# Designing a minibinder against a bacterial nucleotidyltransferase

The target is a bacterial nucleotidyltransferase, possibly one domain of it.

Target sequence: MVQRIAGMRRELSERFSVTRIGVFGSFARGEAHPDSDVDILVELAEPTYDNYMDLKFPLEEVLERPVDLVMADAVKPRLKPIIAQEVLYA

Starting binder: DDLDAALERVERAVDRAVGEIDDVDEIERRVRDDLRGLFERHGPGYARRLARRQRRFFRRIRRRVAARAA

Backbone model:
């Protein structure tokens, strides 16, 4: 999963302004079931709605499942260290 | 402007549009424009909620327009 995202890293940076991207949540912990969405943490140099939304579709295509895409700026401060401990960056 | 109230207005606009417009891309463009505006007003903290609602709206639009074509 992380490896597939790593394979598209250049495209994500150039098309959507991604500066960092990683998997967290149940997939990062190895606890996901077949119907689980993928929790993705992302940092964008240009955090527009369009960049956020348009990034989601290529990710869902490559990962073959729904993506719950979270901007790092939107993470509540108390949750940041919890996510940081488990996130697997591509 | 309360985000819940704004999303209800978008939902009503979707329901009107699917009854009057055959072009799915046009209806979806209108929804995306509305949600982009809400993102700008309310901030990136609502990005996930807006994205889930956009997905729900697009699924409804496609289902409703396809049902009319059948």
């Amino acid at each position: 999963m992380v490896q597939r995202i790593a394979g598209m890293r250049r495209e994500l940076s150039e098309r959507f302004s991604v500066t960092r991207i990683g998997v967290f949540g149940s997939f990062a912990r190895g606890e996901a079931h077949p119907d689980s969405d993928v929790d993705i943490l992302v940092e964008l140099a240009e955090p527009t709605y369009d960049n956020y939304m348009d990034l989601k579709f290529p990710l869902e295509e490559v990962l073959e499942r729904p993506v719950d895409l979270v901007m790092a700026d939107a993470v509540k401060p108390r949750l940041k260290p919890i996510i940081a401990q488990e996130v697997l960056y591509a | 402007d309360d985000l819940d109230a704004a999303l209800e207005r978008v939902e009503r606009a979707v329901d009107r549009a699917v009854g009057e417009i055959d072009d799915v891309d046009e209806i979806e463009r209108r929804v995306r424009d509305d949600l982009r505006g809400l993102f700008e007003r309310h901030g990136p903290g609502y990005a996930r909620r807006l994205a889930r609602r956009q997905r729900r709206f697009f699924r409804r639009i496609r289902r409703r327009v396809a049902a009319r074509a059948a």

Nothing here is measured: all structures and effects on binding are predictions.

## R32M and R36W

In the binder's second helix, Arg32 forms salt bridges with the target's Asp50 and Asp54, while Arg36 pairs with Asp50 and rests against Tyr49. What happens when both become hydrophobic?

Predicted affinity decreases sharply, and the mutant has no reliable placement on the target. Neither methionine nor tryptophan can balance an aspartate's charge, which probably matters here.

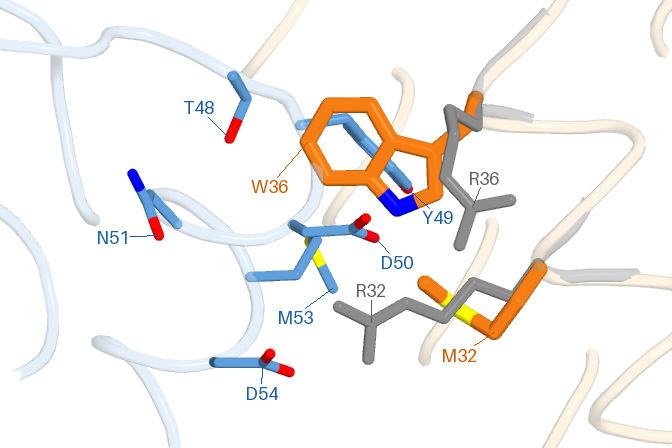
R32M and R36W overlaid on the earlier pose near target Tyr49, Asp50 and Asp54, with old side chains gray, new ones orange and target residues blue. Here and below, any dashes link polar atoms that lie close in one sampled model; only those that persist from model to model count as bonds in the text.

## L35V and R36Y

Binder Leu35 and Arg36 both lie against target Tyr49, and Arg36 also pairs with Asp50. How do valine and tyrosine compare?

The pair is computed to be very unfavorable, leaving the binding mode uncertain. Valine's shorter reach and the missing positive charge could each contribute.

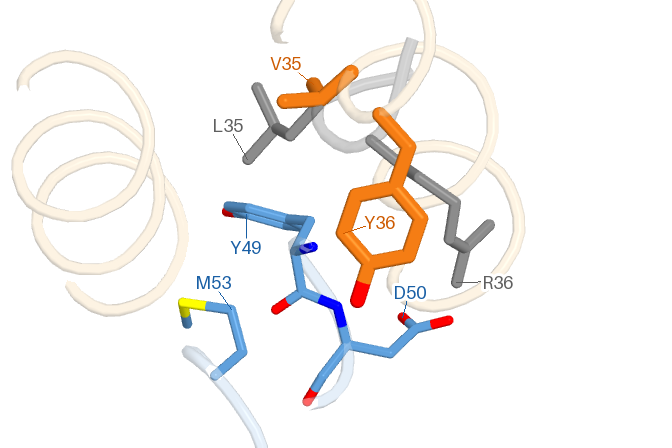
L35V and R36Y overlaid on the earlier pose, beside target Tyr49, Asp50 and Met53.

## R32K, R36K and F39E

Binder Arg32 and Arg36 face the target's aspartates, while Phe39 contacts its Thr48, Tyr49 and Met71. What do two lysines and a glutamate do here?

This mutant is expected to be a much weaker binder, with no convincing docked arrangement. Lysine preserves the positive charges, so suspicion falls on the carboxylate placed on a largely nonpolar patch, though that mutation is not tested alone.

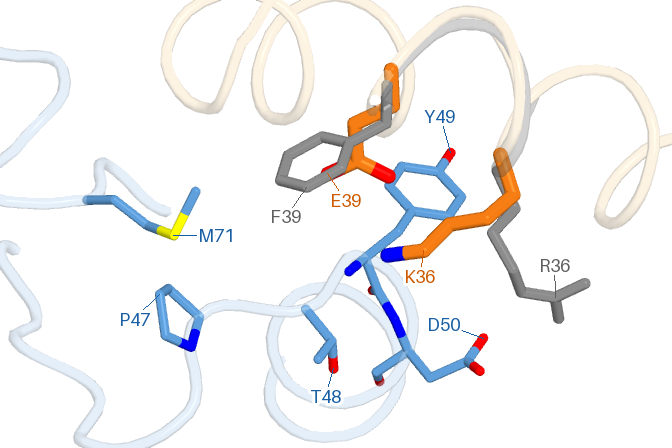
F39E and R36K overlaid on the earlier pose, near target Thr48, Tyr49, Asp50 and Met71.

## P44S and R55I

In the binder's third helix, Pro44 only grazes target Met71 and Ala74. Arg55 forms a salt bridge with target Glu60 but sits near the like charge of Lys56. Where do serine and isoleucine take the design?

Predicted affinity increases, making this the best design so far. Ser44 lies against Met71 and hydrogen-bonds to Asp73, while Ile55 meets Met53. Binder Arg32 also gains contact with target Met53, and Phe39 with Pro47. The new hydrogen bond, closer packing and relief of repulsion may all help.

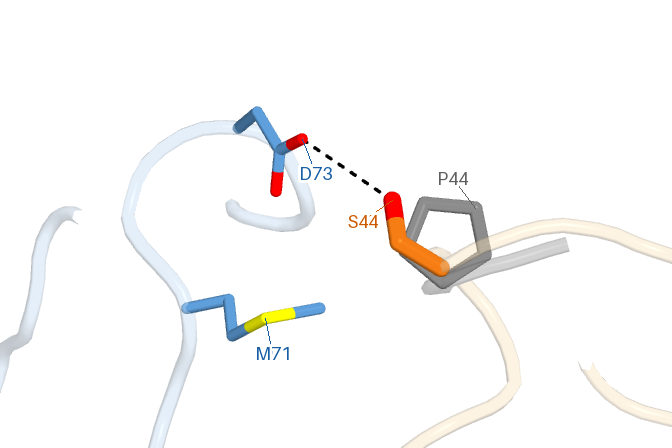
P44S beside target Met71 and Asp73.

## D2S and V31I

Neither Asp2, near the binder's N-terminus, nor Val31, in its second helix, consistently touches the target. Does changing them matter?

Predicted affinity is essentially unchanged. The new residues also stay clear of the target, and neither is kept.

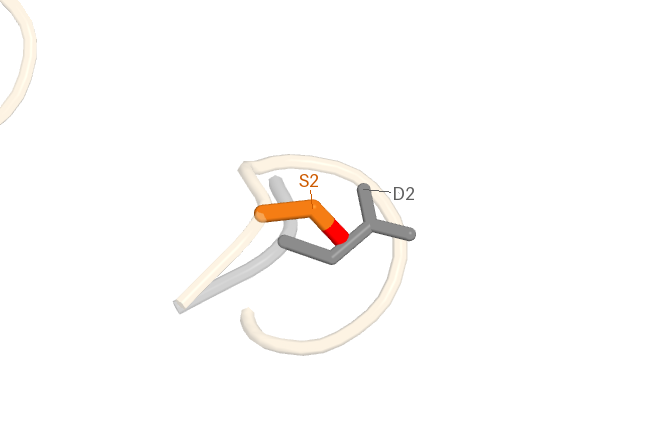
D2S, with no target residue close enough to draw.

## Y46A and F58M

Tyr46 and Phe58, both in the binder's third helix, make no lasting target contact. What follows from replacing these rings with alanine and methionine?

The change is computed to be favorable, and both mutations join the best design so far. Neither new residue engages the target, so contacts do not explain the gain. An effect on the binder's own fold is possible.

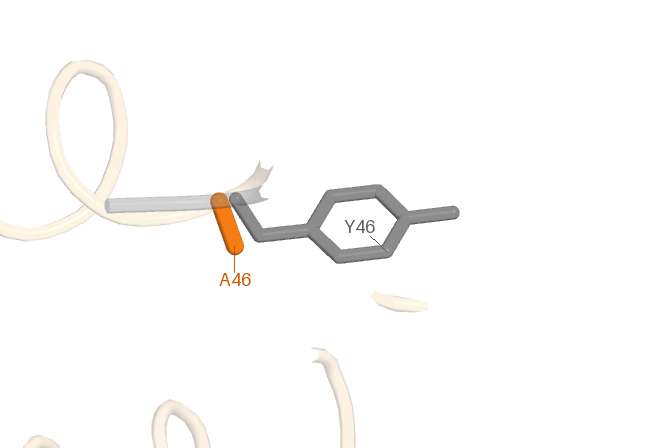
Y46A, with no target residue within drawing range.

## A47F and L50M

Binder Ala47 sits against target Tyr52. Leu50 contacts target Tyr49 and shares a backbone hydrogen bond with it. How do phenylalanine and methionine fare?

Predicted affinity decreases steeply. Phe47 reaches target Pro47, Thr48, Tyr49, Tyr52 and Met71, but Met50 keeps the packing without the hydrogen bond. Binder Arg36 loses Tyr49, and Phe39 loses Pro47 and Thr48. The added ring may crowd out its neighbors.

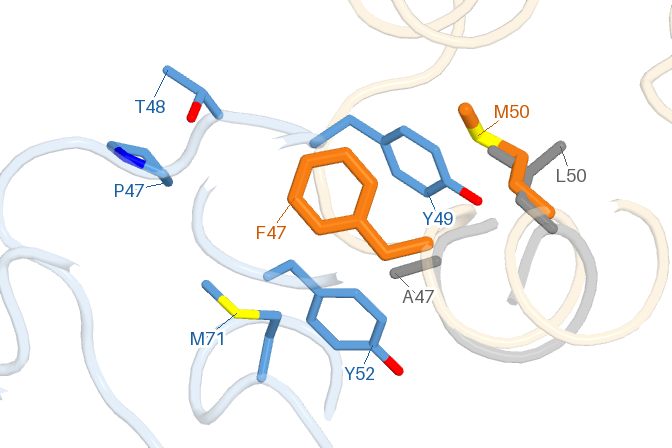
A47F and L50M among target Pro47, Thr48, Tyr49, Tyr52 and Met71.

## L35F and S44A

Binder Leu35 leans on target Tyr49, while Ser44 touches Met71 and hydrogen-bonds to Asp73. What if the first gains a ring and the second loses its hydroxyl?

The mutant is expected to be a weaker binder. Phe35 still meets Tyr49, but Ala44 merely brushes Met71, Asp73 and Ala74. Binder Arg48 shifts its packing from target Val70 to Asp68. The lost hydrogen bond is a plausible cause, although Phe35 may share responsibility.

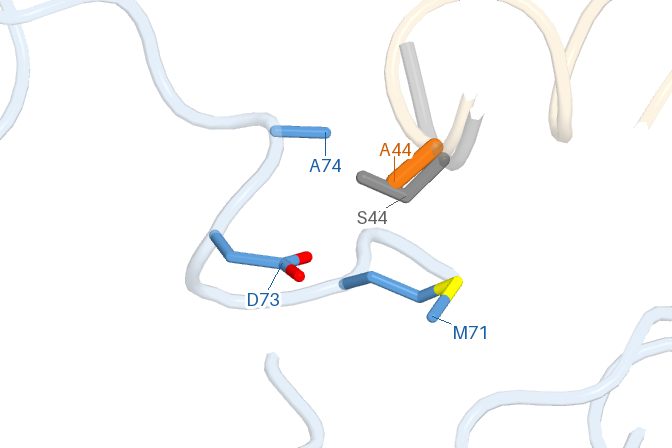
S44A near target Met71, Asp73 and Ala74.

## S44G and I55Y

Binder Ser44 contacts target Met71 and Asp73, and Ile55 contacts Met53. How does the interface respond to glycine and tyrosine?

The combination is computed to be strongly unfavorable. Gly44 only skims Ala74, Tyr55 finds no stable partner, and binder Arg32 loses its packing against Tyr49 and Met53. Both ends of the interface appear to loosen.

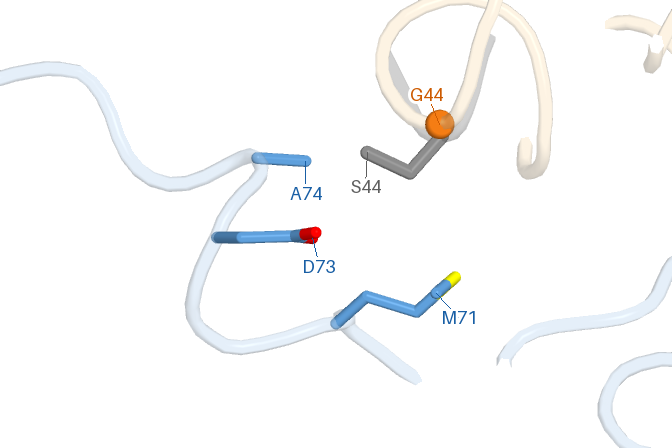
S44G near target Met71, Asp73 and Ala74.

## R36K, S44H and R48E

Binder Arg36 engages target Tyr49 and Asp50, and Ser44 engages Met71 and Asp73. Arg48 forms a salt bridge with target Asp68 and lies along Val70. What is the net effect of lysine, histidine and glutamate?

Predicted affinity decreases. Lys36 and His44 preserve their predecessors' interactions, and His44 also reaches Pro47. Glu48, however, puts a negative charge beside Asp68, making repulsion in place of attraction the likeliest explanation.

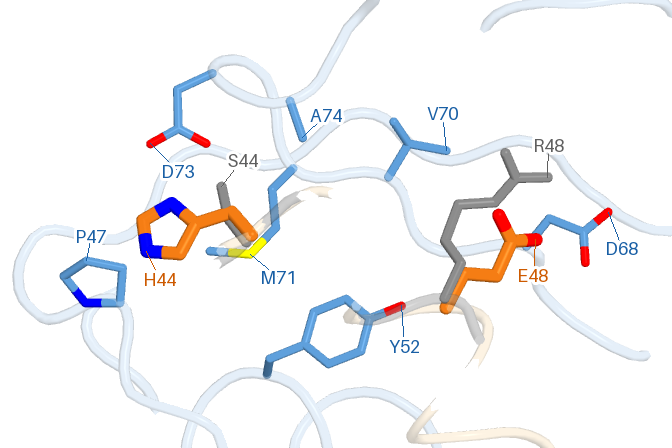
S44H and R48E near target Asp68, Val70, Met71 and Asp73.

## F39L and L50S

Binder Phe39 spans target Pro47, Thr48, Tyr49 and Met71, while Leu50 packs and bonds with Tyr49. What comes of making both smaller?

A far weaker binder is expected, and no dependable complex emerges. Leucine lacks the broad ring and serine offers little nonpolar surface, so the area around Tyr49 is probably left poorly covered.

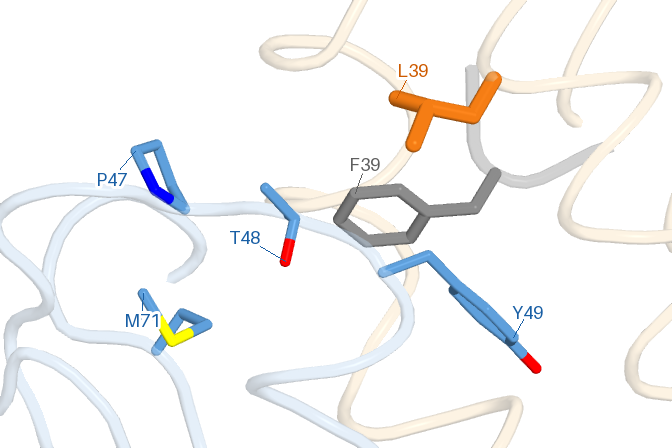
F39L beside target Pro47, Thr48, Tyr49 and Met71.

## L35I and L50V

Both of these binder leucines contact target Tyr49. How do their hydrophobic relatives, isoleucine and valine, perform?

The swap is computed to be highly unfavorable, and the binder's position becomes uncertain. Both replacements branch next to the backbone, which may alter the fit and suits a helix less well. Hydrophobicity alone seems insufficient.

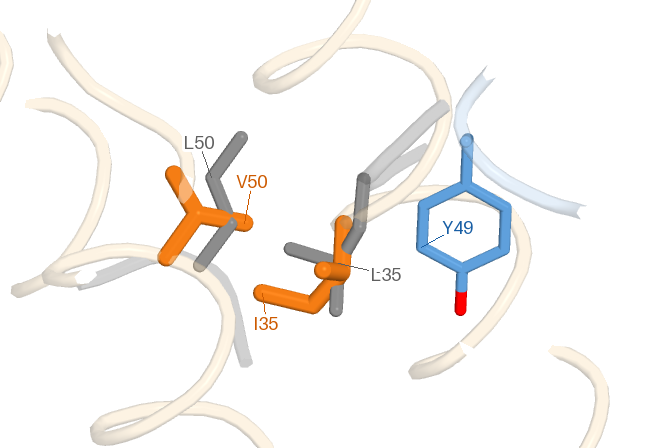
L35I and L50V around target Tyr49.

## R36V, S44I and R48K

Binder Arg36, Ser44 and Arg48 interact with target Asp50, Asp73 and Asp68, respectively. What do valine, isoleucine and lysine make of these sites?

Predicted affinity decreases greatly, with no trustworthy binding geometry. Lysine stays positive, but the other side chains can offer an aspartate neither charge nor a hydrogen bond, a likely source of the loss.

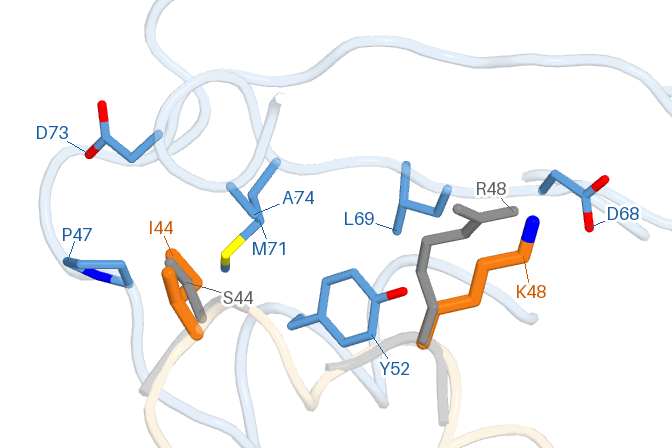
S44I and R48K near target Asp68, Met71 and Asp73.

## D1P, D2S and R53A

Asp1 and Asp2 open the binder chain, and Arg53 lies in its third helix. None holds on to the target. What does removing their charges do?

This mutant is expected to be a stronger binder and becomes the best design so far. The new residues make no persistent target contacts, and binder Ile55 even loses target Met53, so the interface offers no explanation.

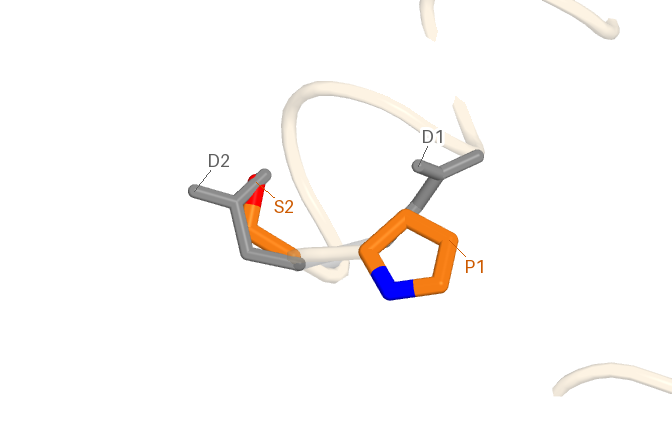
D1P and D2S, with no target residue near enough to show.

## E8R and G19E

Glu8 and Gly19 lie in the binder's first helix, without steady target contact. Do arginine and glutamate make a difference?

The pair is computed to be about neutral and is not retained. Both positions remain outside the interface.

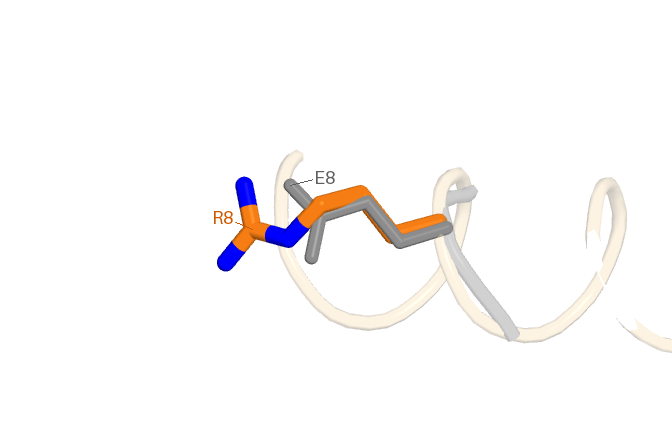
E8R, with no target residue close enough to appear.

## F39Y and A47F

Binder Phe39 covers target Pro47, Thr48, Tyr49 and Met71, and Ala47 meets Tyr52. How does the complex respond to an added hydroxyl and ring?

Predicted affinity decreases markedly. Tyr39 hydrogen-bonds to the backbone of target Pro47, and Phe47 spreads over Tyr49, Tyr52, Met53, Leu69 and Met71. Yet binder Ser44 loses Met71, Arg48 loses Val70, and Leu50 loses its hydrogen bond to Tyr49. Both A47F mutants give up existing contacts, suggesting too much bulk, though neither isolates it.

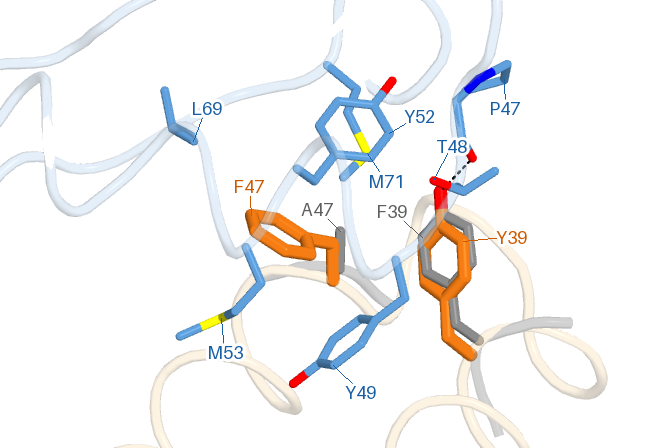
F39Y and A47F among target Pro47, Tyr49, Tyr52, Met53 and Met71.

## The best design and what this target wants

The best design overall carries D1P, D2S, P44S, Y46A, R53A, R55I and F58M. It is expected to bind much more strongly than the start, with a confidently modelled interface.

Final binder: PSLDAALERVERAVDRAVGEIDDVDEIERRVRDDLRGLFERHGSGAARRLARAQIRFMRRIRRRVAARAA

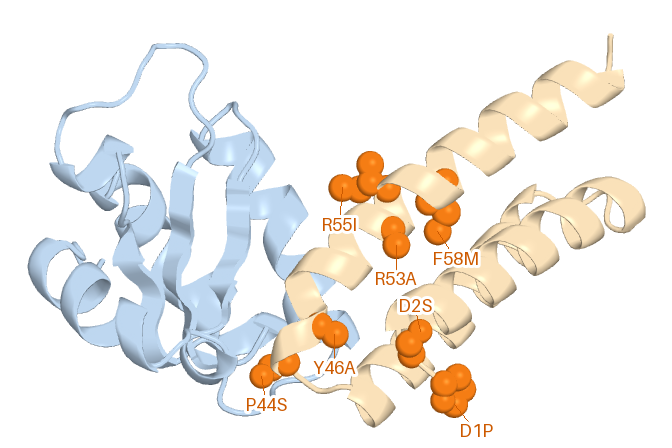
The final complex, with the target pale blue, the binder pale orange and side chains that differ from the start as orange spheres.

The predictions favor a hydrophobic center around target Tyr49, supplied by binder Leu35, Phe39 and Leu50. Small Ala47 fits against target Tyr52, Ala51 and Gln54 cover Met53, and Gln54 also hydrogen-bonds to Tyr49.

Around that center, they favor partners for the target's aspartates: positive binder side chains at 32 and 36 for Asp50 and Asp54, another at 48 for Asp68, and a hydrogen-bond donor such as Ser44 for Asp73.

Because the mutations come in groups, the cautions are inferences. The predictions argue against neutralizing or reversing those charges, shrinking or reshaping the central hydrophobic residues, and adding bulk at binder position 47. Positions outside the interface deserve exploring too, since some predicted gains arise there.